A proline at the end of a strand lay at the heart of the site on the target, a DUF11 domain-containing protein from Burkholderiaceae. Leucine, valine and tyrosine side chains extended the surface around it, with charged residues toward the edges. The binder was a 63-residue minibinder with two helices.

Target sequence: MKSRFLIAALMLCAAFPAFAQSEPNKAEARAATKGAVVINLEQKKVVKDANGAERLVDASSVKPGDVIEYRATYKNTSAQPVKQLVADLPIPEGLEYQSKTARPAGANVIAATKTGEHGPEPLMRTLADGKRQAVPYNEYRDMSWKIGQLNSGASVVVSARAKVEAVVPKSPASSAAAVPGTRASPVVVH

Starting binder: MESEKEEKILKKYRKLWFQFMQEYMRARVIMSGLDPEEREKVEEELKKMERKFERLRRELLKQ

All structures and binding outcomes described here were computed predictions, not measurements. Residues of the target are labelled as such, and all others belong to the binder.

## Variant 1: I30L

Against the starting design, I30L had the advantage in predicted binding and became the running best. On helix 1, I30 had only grazed target L10, whereas leucine rested against target K34. The pose shifted, bringing binder L10 onto target K63 and E54 near the like-charged target E93. Leucine may have fitted the lysine's aliphatic stem better, and it also favors helices more than isoleucine does.

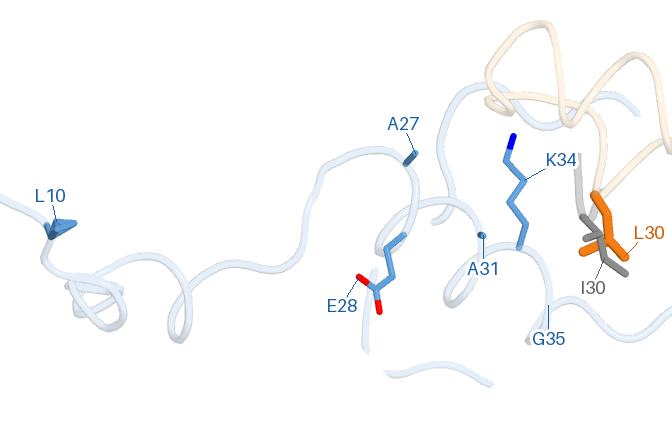
I30L is shown near target A31, K34 and G35, with the old side chain gray, the new one orange and target residues blue. These views use one predicted model apiece and draw its polar contacts as dashes; the description keeps to bonds found in a majority of the models.

## Variant 2: M25Q+R26Q+L61F

Due to M25Q+R26Q+L61F, the predicted interaction was severely undermined. M25 had lain among target I39, L41, Y74, L89 and P90, while R26 and L61 had been marginal contacts. The variant could not be placed reliably, so its contacts were unknown. A polar amide in that hydrophobic patch was a likely cause, although it was not tested alone.

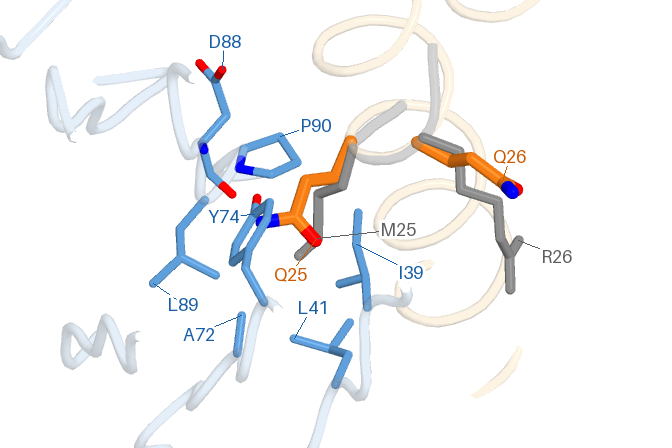
M25Q+R26Q is shown near target I39, L41, Y74 and P90, with the variant laid onto the earlier pose.

## Variant 3: M21R+M25T+R28L

Given M21R+M25T+R28L, the variant was expected to fall far short of the running best in binding the target. M21 had covered target L41, Y70 and P90 alongside M25, and R28 had formed a salt bridge with target D88. No dependable pose emerged. Burying a charge at 21, shortening the side chain at 25 and removing the charge at 28 could each have contributed.

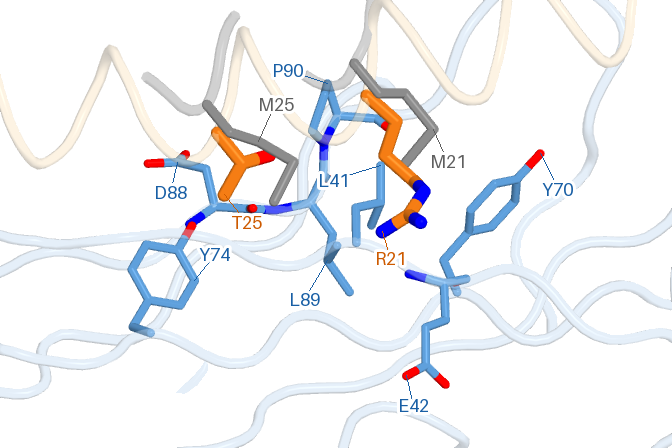
M21R+M25T is shown near target L41, Y70, Y74 and P90, with the variant laid onto the earlier pose.

## Variant 4: L10E+M25F+G33W

By the model's reckoning, the L10E+M25F+G33W variant was a weaker binder than the running best. It docked differently, with F25 toward target Q43 and Y70 and the loop residue W33 against target A31, I39, Y74 and L85. L10 had met target K63, P64 and V164, but glutamate only brushed target V168. The new aromatic contacts apparently did not make up for the arrangement they replaced.

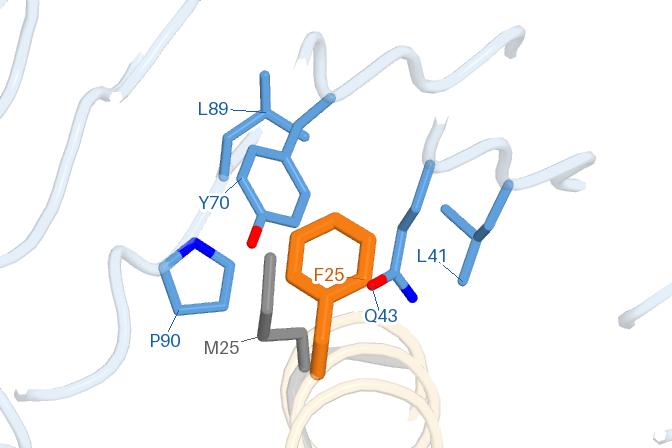
M25F is shown near target L41, Q43, Y70 and P90, with the old binder laid onto the new pose.

## Variant 5: E50T

Set against the running best, E50T held a large advantage in predicted binding and was carried forward. Neither side chain at this helix 2 position kept contact with the target. The pose shifted, however: W17 gained hydrogen bonds to target Q43 and Y70, and M21 reached target P92, while E7 lost target S61 and F18 lost target E42. The effect was presumably indirect, and the contacts did not reveal its origin.

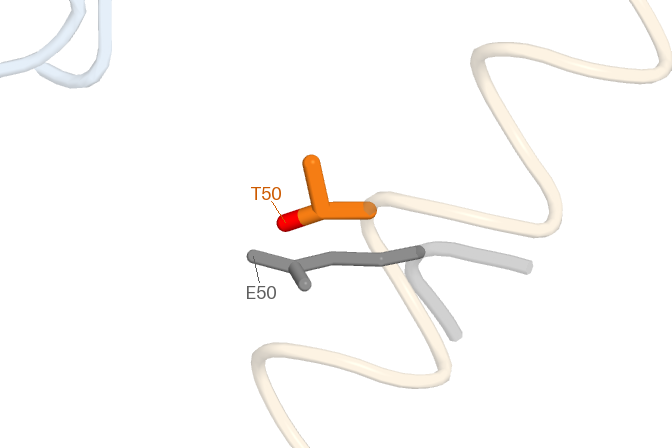
E50T is shown with no target residue close enough to be drawn.

## Variant 6: F18N

With F18N, the modelled interaction was greatly weakened. The phenyl ring on helix 1 had lain against target L41 and Q43. Asparagine made a hydrogen bond to target Q43 but left the leucine, and in the shifted pose E6 lost target P64 and V167. A small polar group seemed a poor replacement for nonpolar coverage of this strand.

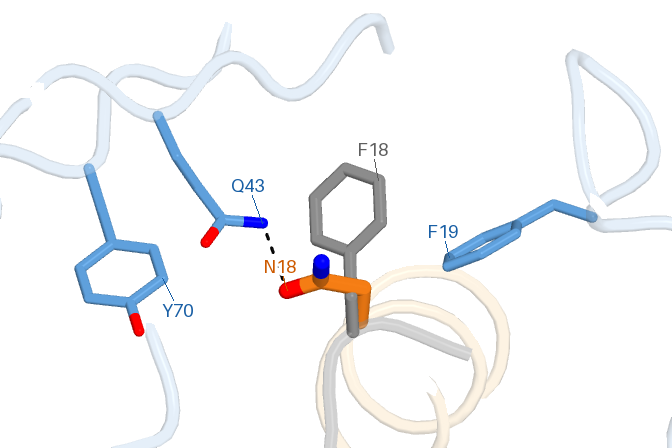
F18N is shown near target Q43 and Y70, with the old binder laid onto the new pose.

## Variant 7: R14M+W17A+M21I

The variant carrying R14M+W17A+M21I was expected to surpass the running best in binding, and all three substitutions were kept. R14 had hydrogen-bonded to the backbone of target A59 and S60, whereas M14 settled against target Q43, V62 and I68. A17 gave up the tryptophan's hydrogen bonds and nearly all its nonpolar contact, while I21 retained the partners of M21.

As the pose shifted, Y13 closed onto target E93, G94 and L95, and M25 left target I39 and L41. Removing the bulky indole may have let helix 1 seat differently, but no single substitution could be credited.

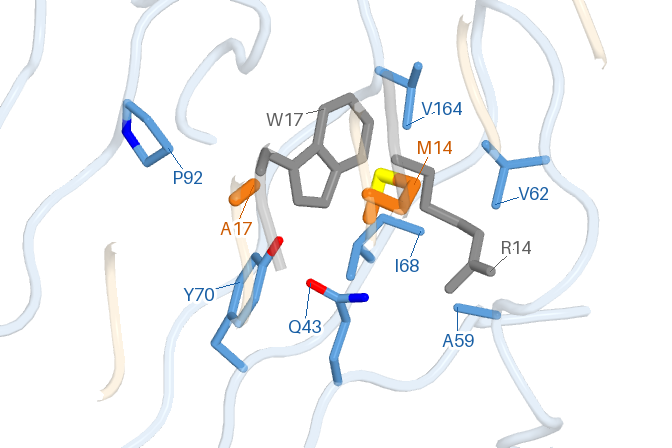
R14M+W17A is shown near target Q43, V62, I68, Y70 and P92.

## Variant 8: R28H+S32A+E43N

The model rated R28H+S32A+E43N a stronger binder than the running best, which it replaced. H28 exchanged the salt bridge to target D88 for a hydrogen bond and added contact with target V86. In the loop, S32 had skimmed target K83 and Q84, whereas alanine sat against target L85. Position 43 stayed out of contact, and the shifted pose let R26 hydrogen-bond to the backbone of target I39. A closer nonpolar fit along the target strand may have explained the joint gain.

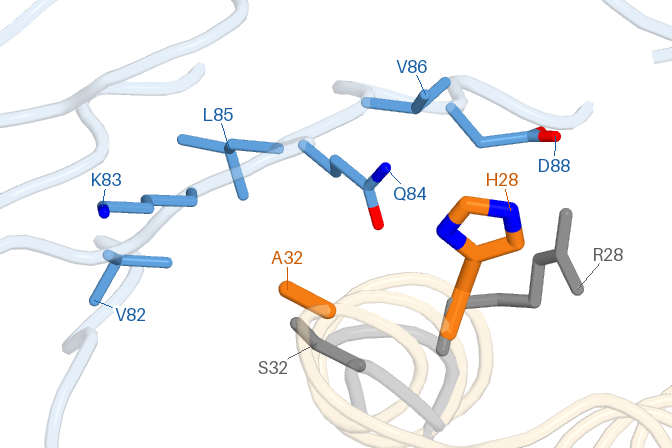
R28H+S32A is shown near target Q84, L85, V86 and D88.

## Variant 9: Q22L

Q22L versus the running best was a tie in predicted binding, and it was not adopted. Leucine on helix 1 made fuller contact with target L41 than glutamine had, and E6 gained a hydrogen bond to the backbone of target V168. R26 lost its bond to target I39 and A32 left target L85, which may have offset those gains.

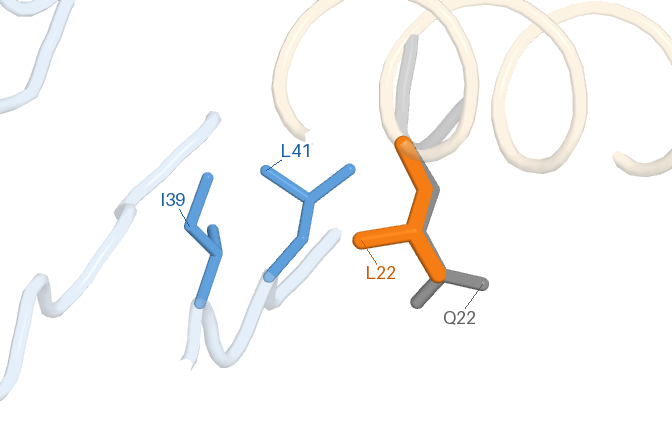
Q22L is shown near target I39 and L41.

## Variant 10: Y13A

Y13A left the computed interaction essentially undisturbed, and the running best stood. Alanine lost the tyrosine's contacts with target E93, G94 and L95, and the salt bridge from R57 to target E93 also disappeared. M14 reached target L95, perhaps compensating. Despite its many contacts, the ring appeared dispensable.

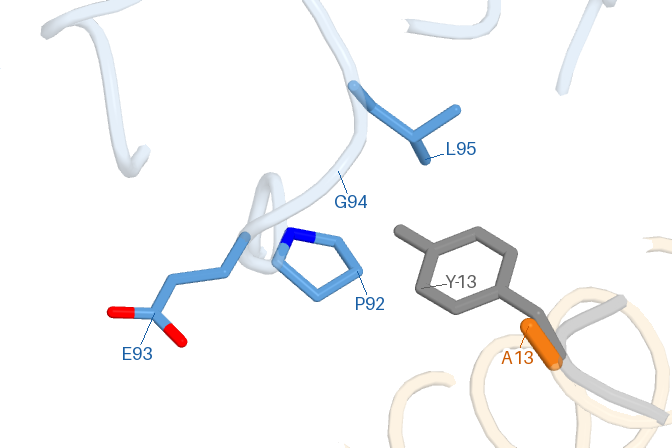
Y13A is shown near target P92, E93, G94 and L95.

## Variant 11: F18M

Given F18M, the variant was expected to equal the running best in binding, so F18 stayed. Methionine preserved the contacts with target L41 and Q43 and added target E42. Together with F18N, this suggested that the position needed nonpolar bulk, though not necessarily a ring.

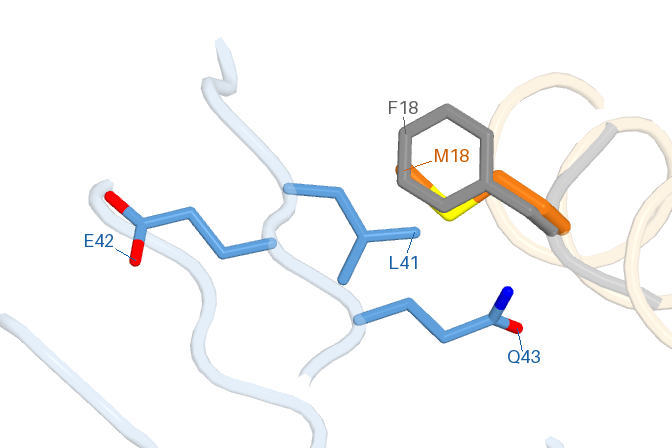
F18M is shown near target L41, E42 and Q43.

## Variant 12: E6D

By the model's reckoning, the E6D variant was as good a binder as the running best, which was retained. Near the start of helix 1, E6 had touched target P64 and hydrogen-bonded to the backbone of target V167. The shorter aspartate held neither, suggesting that these peripheral contacts contributed little.

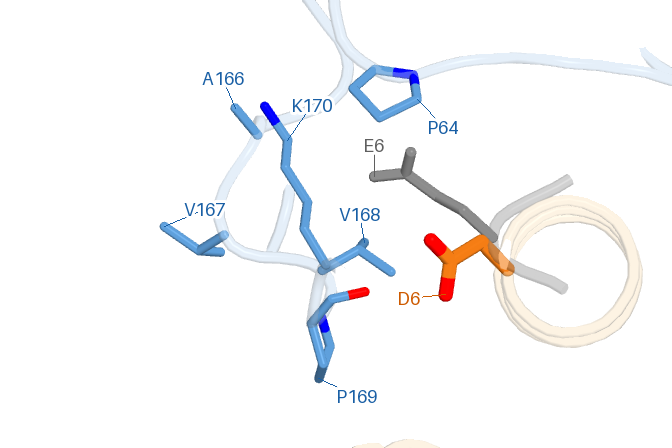
E6D is shown near target P64, V167 and V168.

## Variant 13: F53N

Between F53N and the running best, predicted binding was about level, and F53 was kept. The ring had reached from helix 2 onto target P92, which asparagine scarcely met. F20 and I21 also covered that proline, which may have made the loss tolerable.

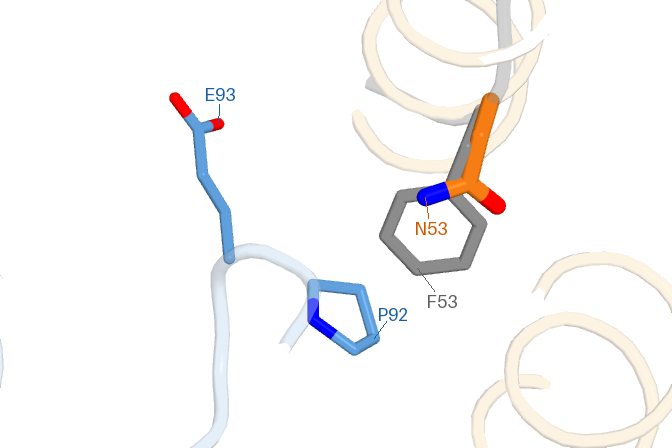
F53N is shown near target P92 and E93.

## Variant 14: K11F+F18L+E38R

Under K11F+F18L+E38R, the modelled interaction was about as strong as before, and the set was not carried forward. F11 leaned on target S60, which lysine had hardly reached, and L18 kept target L41 and Q43, consistent with a need for nonpolar bulk. Reversing the charge at 38 removed the salt bridge to target R30. Small opposing effects could not be excluded.

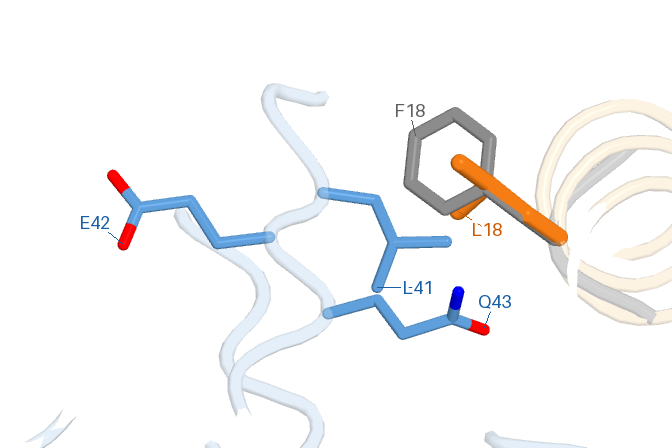
F18L is shown near target L41, E42 and Q43.

## Variant 15: M25S+E38D+R57L

With M25S+E38D+R57L, binding was expected to fall short of the running best. M25 had filled the space by target A72, Y74, D88 and L89, whereas serine offered only a hydrogen bond to the backbone of target D88. D38 and L57 lost the salt bridges to target R30 and E93, respectively, and the pose shifted. Lost nonpolar contact at 25 was a plausible cause, though not an isolated one.

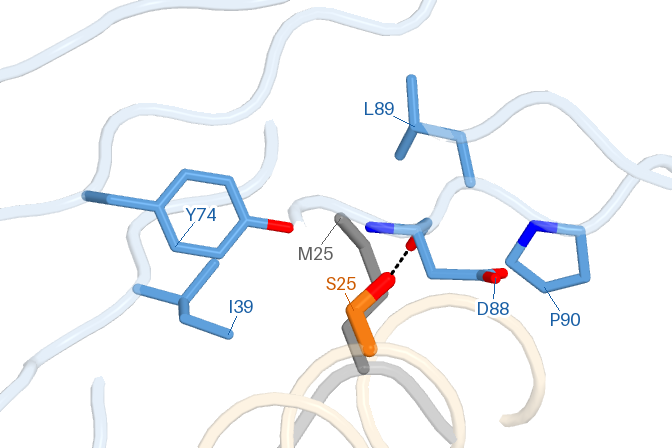
M25S is shown near target Y74, D88 and L89, with the old binder laid onto the new pose.

## Variant 16: E38D

The model judged E38D alone about as good a binder as the running best, which remained in place. Aspartate kept the charge on helix 2 but no longer reached target R30. That salt bridge therefore seemed unimportant, pointing to M25S, R57L or the combination as the source of the previous variant's decline.

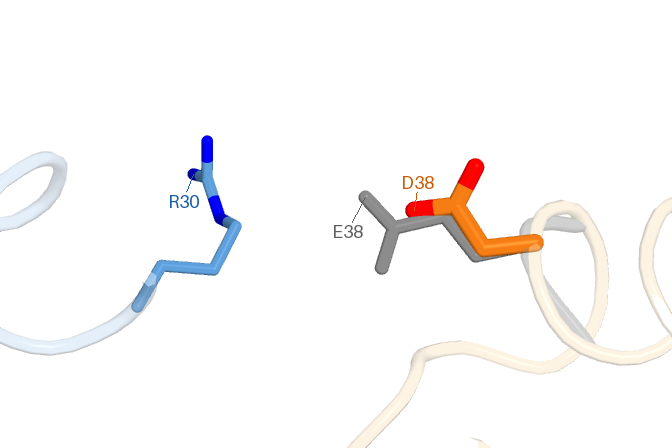
E38D is shown near target R30.

## The final design

The best design overall was variant 8, which carried R14M+W17A+M21I+R28H+I30L+S32A+E43N+E50T. It was predicted to bind far better than the starting design, and its interface was modelled with confidence.

Final binder: MESEKEEKILKKYMKLAFQFIQEYMRAHVLMAGLDPEEREKVNEELKKMTRKFERLRRELLKQ

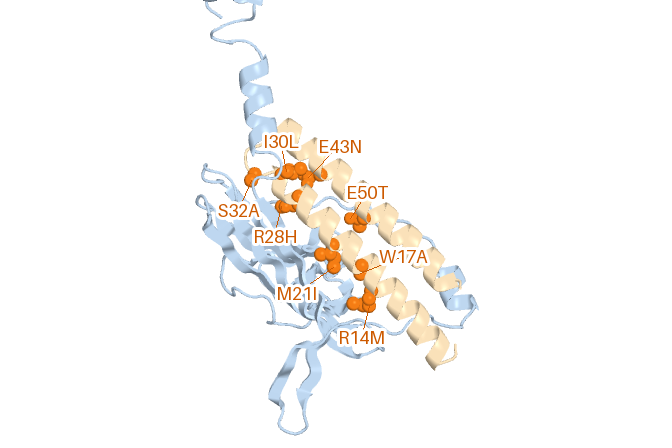
The whole final complex is shown with the target pale blue, the binder pale orange and the side chains that differ from the start as orange spheres.

## What the predictions favored

The predictions favored a nonpolar face on helix 1, with L10 and M14 near target V62, F18 on target L41 and Q43, I21 on target Y70 and P90, and M25 by target Y74 and L89. Position 18 called for a sizeable hydrophobic side chain, with phenylalanine, methionine and leucine all serving. Methionine was the safest choice at 25, since every replacement, even phenylalanine, fared worse, though always alongside other substitutions.

Alanine at 17 and 32 and histidine at 28, facing target D88, belonged to favored combinations. Leucine at 30 and threonine at 50 each helped alone, the latter without steady contact. The side chains at 6, 13, 38 and 53 could individually lose their contacts at little predicted cost. What the predictions disfavored most was a polar or charged side chain in the central hydrophobic stripe, shown directly at 18 and suggested by combinations at 21 and 25.